# Mutations in a minibinder against an actinomycete cupin

The target is a cupin domain-containing protein from Actinomycetes. The binding site spans several strands and neighboring loops, which the 85-residue binder meets with two helices and its C-terminal tail. All structures and binding effects described here are computed, not measured.

Target sequence: MTAGSAPEFERVNLSAIPLDPVVAHAGQGTIRATTVVTGAQLAGGCNFIDVAELPPGTTIGAHRHTPAQEEFYLILAGRGLMRREDRTFEVGPGDLIRNPPGGLHGLSNTSDDVLRLFVFELSVGGDG

Starting binder: GEEEMREARAAEIIERLEGTIEYAEEVAEKVDEEKAEKVEALIEEAKEYIEALRESASEENLREGDKFEKDMYKALLVIKGGVHL

Co-folded model of the target and the binder:
Amino acid sequence: MTAGSAPEFERVNLSAIPLDPVVAHAGQGTIRATTVVTGAQLAGGCNFIDVAELPPGTTIGAHRHTPAQEEFYLILAGRGLMRREDRTFEVGPGDLIRNPPGGLHGLSNTSDDVLRLFVFELSVGGDG
Amino acid sequence: GEEEMREARAAEIIERLEGTIEYAEEVAEKVDEEKAEKVEALIEEAKEYIEALRESASEENLREGDKFEKDMYKALLVIKGGVHL
Repeated sequence: MTAGSAPEFERVNLSAIPLDPVVAHAGQGTIRATTVVTGAQLAGGCNFIDVAELPPGTTIGAHRHTPAQEEFYLILAGRGLMRREDRTFEVGPGDLIRNPPGGLHGLSNTSDDVLRLFVFELSVGGDG
Repeated sequence: GEEEMREARAAEIIERLEGTIEYAEEVAEKVDEEKAEKVEALIEEAKEYIEALRESASEENLREGDKFEKDMYKALLVIKGGVHL
């Protein structure tokens, strides 16, 4: 995806999308990630969809979201340690991890393989 | 009653606006001067919605505050750029 805006698509293969180096939430090391779609391109309450690959030993640093959104991490491949508040637990392929509004979370790849992650975030709030 | 429900809703929207202001302050620290000025303008506007909601939980203030908070957050994502995770 190029800077500015993502092209409109019907189908994209997330394993083939170009990824950029980033340091995520002041975490350890450089991961590879991109924003697949941003909320400006979406009709509903989804704020963005990101994908990421975490090499061994890298992390998405622990961080707290505002009360205005909730976020989901889906593990596509690999294994790691998820932090949610004061709890830490192992995660692996197929795991869907919710960070509720105002929640703190982070993710560490403590394995010897790449960890692949799909992320989406939703706005909190009622339609009145 | 009805006024009490509107006041509860106003408190919720204020909490969201305050959280989004905190996020905005983080974004402002990490972007160039032109973008930081846009972020500061959003923060000042958010404070106006908060003050309006504190003064009156009218249906108009509820609707406008809710909409602004959502629009503000999406604008901040665009200003910040990059991945969000």

Each variant is compared with its parent, the best design so far.

## E to P at position 69

Neither this variant nor the parent is predicted to bind better. Binder E69, in helix 3, only grazes target A68, and proline makes no lasting contact. Binder R16 gains contacts with target P67 and V124, without net benefit.

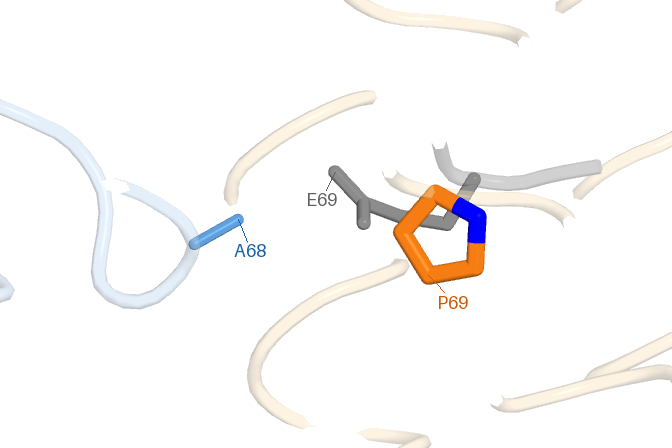
E to P at position 69 near target A68, with the old side chain gray, the new one orange and target residues blue. Throughout, dashed lines are the polar contacts of just the one model drawn; the discussion ignores those that don't recur across predictions.

## G to S at position 1

After this mutation, the binder is expected to match the parent in affinity. Neither residue at the N-terminus holds a contact with the target.

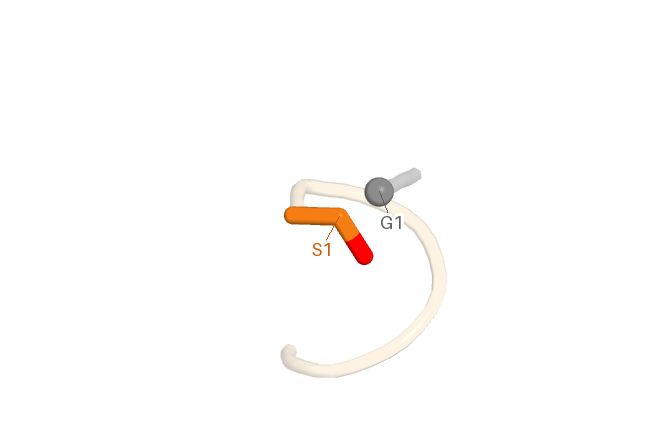
G to S at position 1, with no target residue close enough to draw.

## Y to N at position 23

This mutation weakens predicted affinity. Binder Y23, in helix 1, brushes target T66, and asparagine loses that touch. So marginal a contact explains little, though asparagine's low helix propensity may contribute.

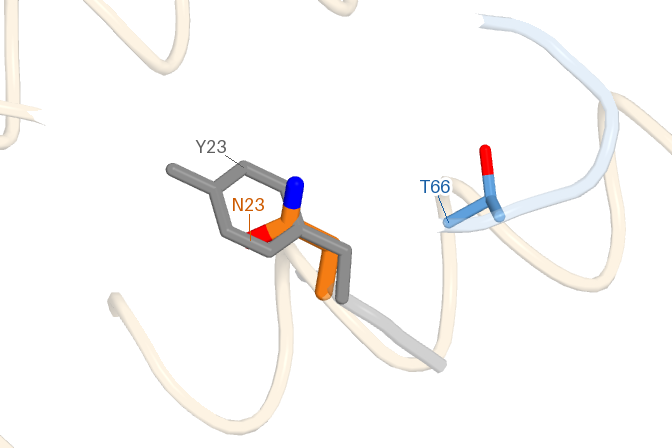
Y to N at position 23, with target T66.

## E to R at position 15

Built from the parent, this variant is modelled as neither stronger nor weaker. Binder E15, in helix 1, rests against target P67, which arginine only skims. Tolerance of the reversal suggests that charge matters little here.

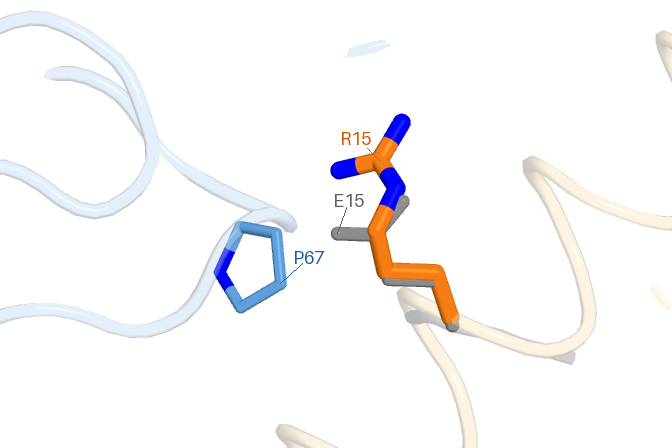
E to R at position 15, with target P67.

## V to P at position 83

Of the two, the variant is the better predicted binder, and it becomes the parent. Both valine and proline sit against target V22, A33 and T34. With these contacts unchanged, proline may help by restricting the tail's backbone, lowering the cost of ordering it on binding.

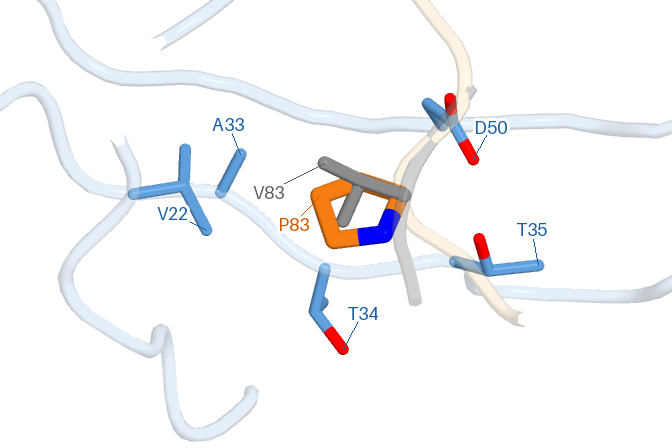
V to P at position 83, with target V22, A33, T34, T35 and D50.

## T to L at position 20

With leucine here, the binder is expected to lose affinity. Binder T20, in helix 1, lightly touches target T66 and A68, whereas leucine keeps no contact. New packing of binder R16 on target P67 and binder D66 on target D127 evidently does not compensate.

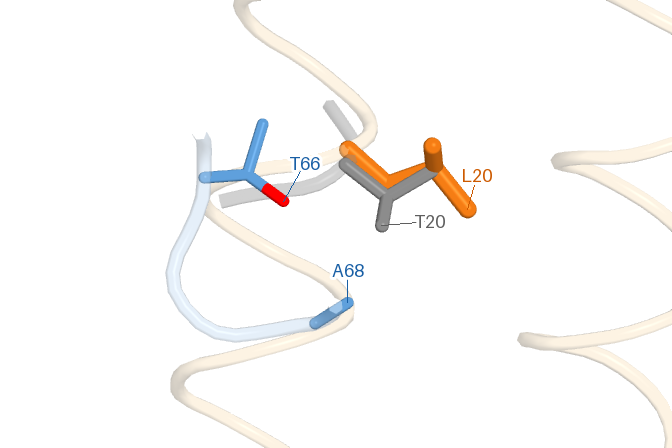
T to L at position 20, with target T66 and A68.

## K to L at position 74

This mutation improves predicted affinity and is carried forward. Binder K74, in helix 3, hydrogen-bonds to the backbone of target G44, while leucine packs against target G39 and N47. Nonpolar packing probably pays more than a hydrogen bond that requires ordering and partly desolvating a flexible, charged side chain.

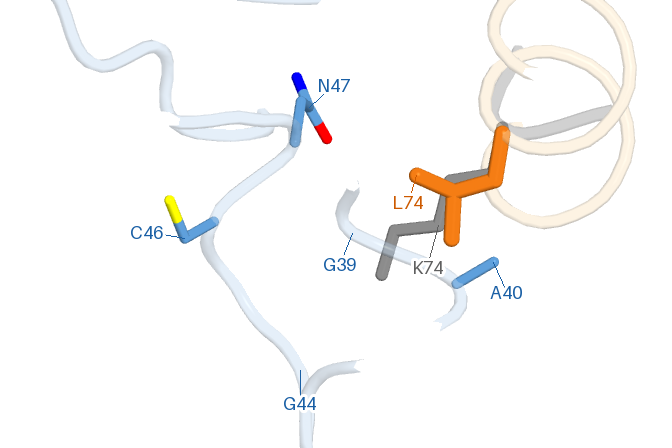
K to L at position 74, with target G39, A40, G44, C46 and N47.

## E to A at position 4 and R to F at position 16

The double variant is modelled as the stronger binder and becomes the parent. Position 4 has no stable target contact before or after. In helix 1, binder R16 packs only on target A68, while phenylalanine covers P67, A68 and V124, a nonpolar patch suited to an aromatic ring. Binder K70 also gains a hydrogen bond to the backbone of target V124. The contacts point toward F16, but neither mutation is tested alone.

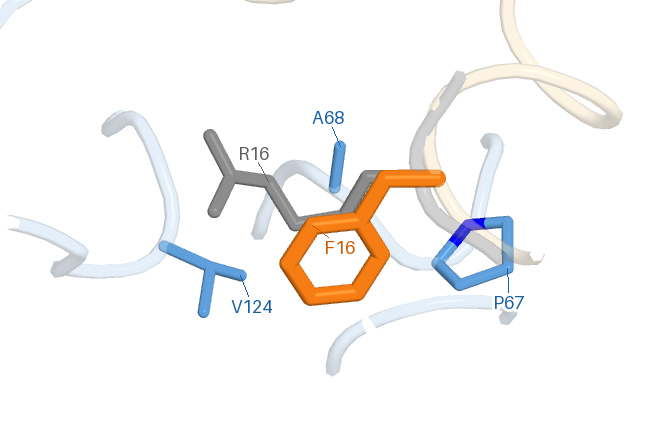
R to F at position 16, with target P67, A68 and V124.

## A to T at position 75

Prediction favors neither the variant nor the parent. Although it follows binder L74 in helix 3, this position makes no persistent target contact as alanine or threonine.

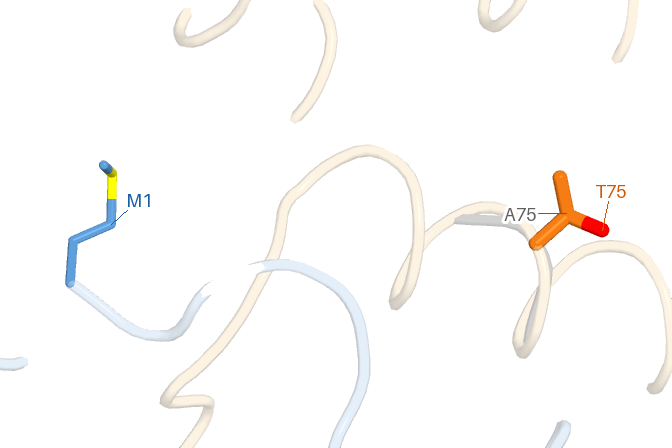
A to T at position 75, with target M1.

## L to F at position 77

After this mutation, the binder shows a large computed loss in affinity. Binder L77, in helix 3, packs against target N47 and F48. Phenylalanine keeps F48 but trades N47 for T35 and T38, and binder L85 loses its contact with target I60. The larger ring may fit poorly and unsettle the tail.

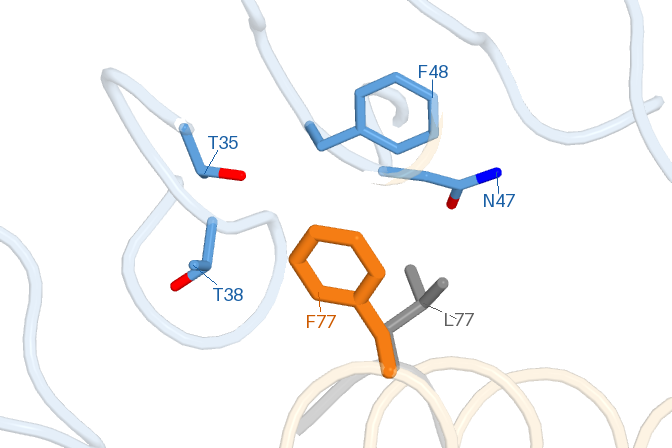
L to F at position 77, with target T35, T38, N47 and F48.

## F to Y at position 16 and H to K at position 84

Together these mutations weaken predicted affinity. Tyrosine retains the packing on target P67, A68 and V124. In the tail, lysine keeps histidine's backbone hydrogen bonds to target H25 and D50 and its packing on F48, adding a hydrogen bond to H65 and a salt bridge with E121. Binder D66, G82 and P83 also gain contacts, so the added interactions alone would not anticipate the loss.

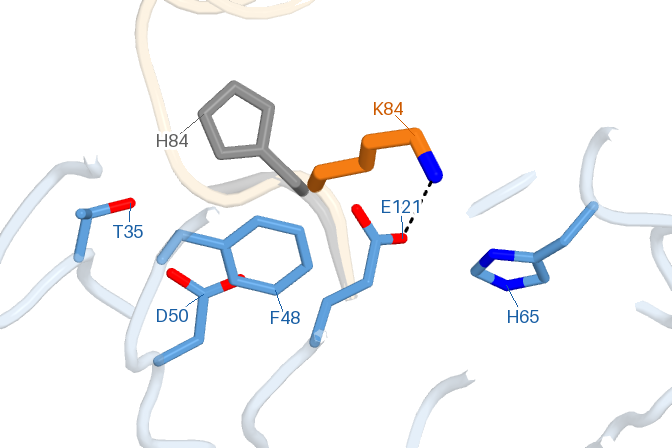
H to K at position 84, with target T35, F48, D50, H65 and E121.

## F to Y at position 16

On its own, this variant is computed to be neither stronger nor weaker than the parent. The ring covers the same three target residues, and binder D66 again hydrogen-bonds to the backbone of target D127. This implicates K84 in the preceding loss, perhaps because desolvating its charge costs more than the new bonds return.

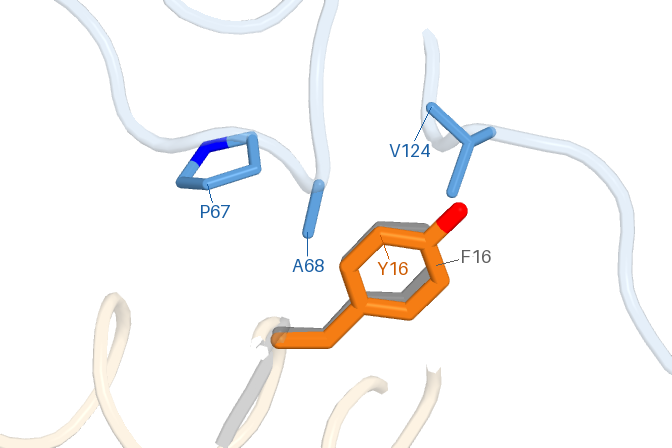
F to Y at position 16, with target P67, A68 and V124.

## L to E at position 85

Of the two, the parent is the better predicted binder. The binder's terminal leucine packs on target D50 and I60, with backbone hydrogen bonds to target D50 and Y73. Glutamate keeps those bonds and the I60 contact, packs on target A24 and H25, and hydrogen-bonds to H25. A carboxylate near acidic D50 and nonpolar I60 is probably unfavorable nonetheless.

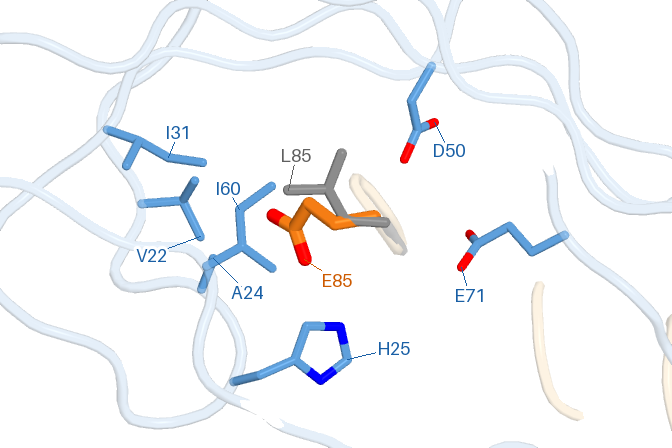
L to E at position 85, with target V22, A24, H25, I31, D50, I60 and E71.

## F to W at position 68

With tryptophan here, expected affinity falls sharply. Neither residue at this helix 3 position holds a target contact, but binder K70 loses its hydrogen bond to target V124. The bulkier ring may disturb the binder's own packing and shift the helix.

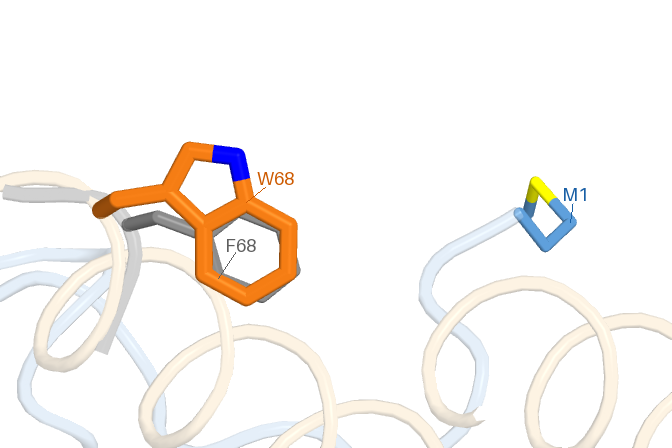
F to W at position 68, with target M1.

## T to L at position 20, on the current parent

The mutation again weakens predicted affinity. Threonine's faint contact with target T66 disappears, and binder L77 loses its packing on target F48. Both results suggest that leucine subtly alters how the binder sits, though the contacts do not settle the cause.

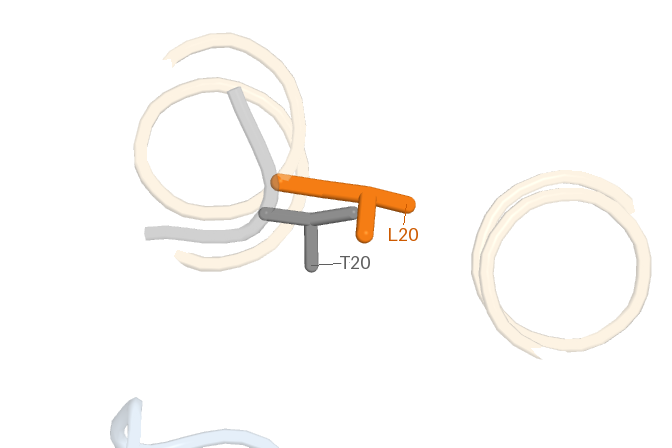
T to L at position 20, with no target residue close enough to draw.

## E to Y at position 69

This variant is modelled as the weaker binder. Binder E69 grazes target A68 and Q69. Tyrosine packs on A68 and hydrogen-bonds to the backbone of target V124, while binder K70 loses its bond to that residue. Since proline was tolerated in the starting design, the loss more likely reflects tyrosine displacing K70 than a need for glutamate.

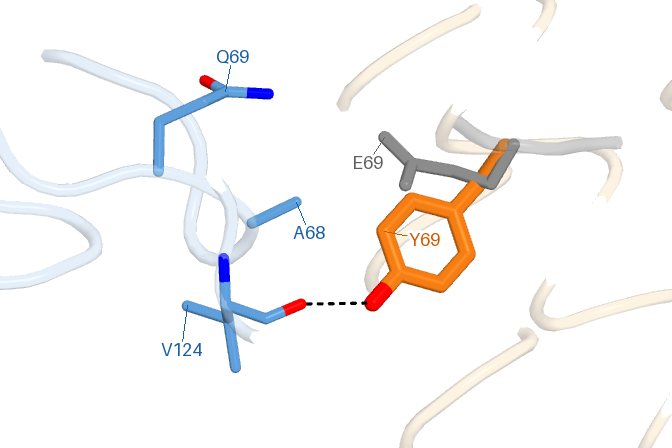
E to Y at position 69, with target A68, Q69 and V124.

## The final design

The best design carries E to A at position 4, R to F at position 16, K to L at position 74 and V to P at position 83. It is predicted to bind far better than the starting design, and its modelled interface is confident.

Final binder: GEEAMREARAAEIIEFLEGTIEYAEEVAEKVDEEKAEKVEALIEEAKEYIEALRESASEENLREGDKFEKDMYLALLVIKGGPHL

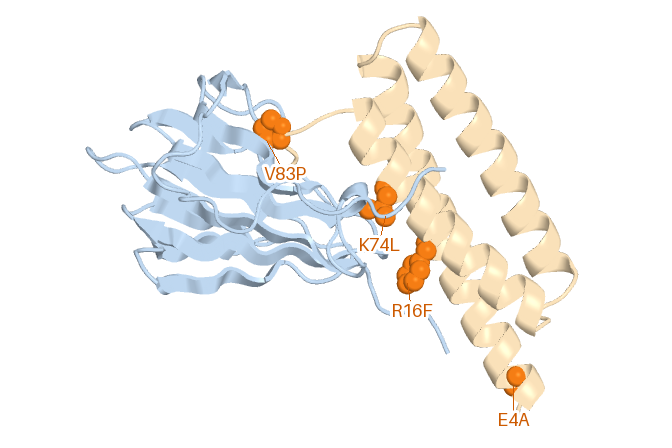
The final complex, with the target pale blue, the binder pale orange and side chains that differ from the start as orange spheres.

## What the target wants from a binder

In helix 1, the predictions favor phenylalanine or tyrosine at binder position 16, over target P67, A68 and V124, while position 15 accepts either charge. In helix 3, they favor leucines at 74 and 77 against target G39, N47 and F48. Binder K70 bonds to the backbone of target V124, and binder Y73 packs on target N47, Q69 and E121 and hydrogen-bonds to E121, though neither binder residue is varied. The tail does best with proline at 83 against target V22, A33 and T34, followed by histidine and leucine, whose backbones bond to target H25, D50 and Y73.

The predictions disfavor larger residues at binder positions 20, 68, 69 and 77, asparagine at 23, glutamate at 85 and probably lysine at 84. Overall, they favor well-fitted nonpolar packing and a restrained tail over additional polar contacts.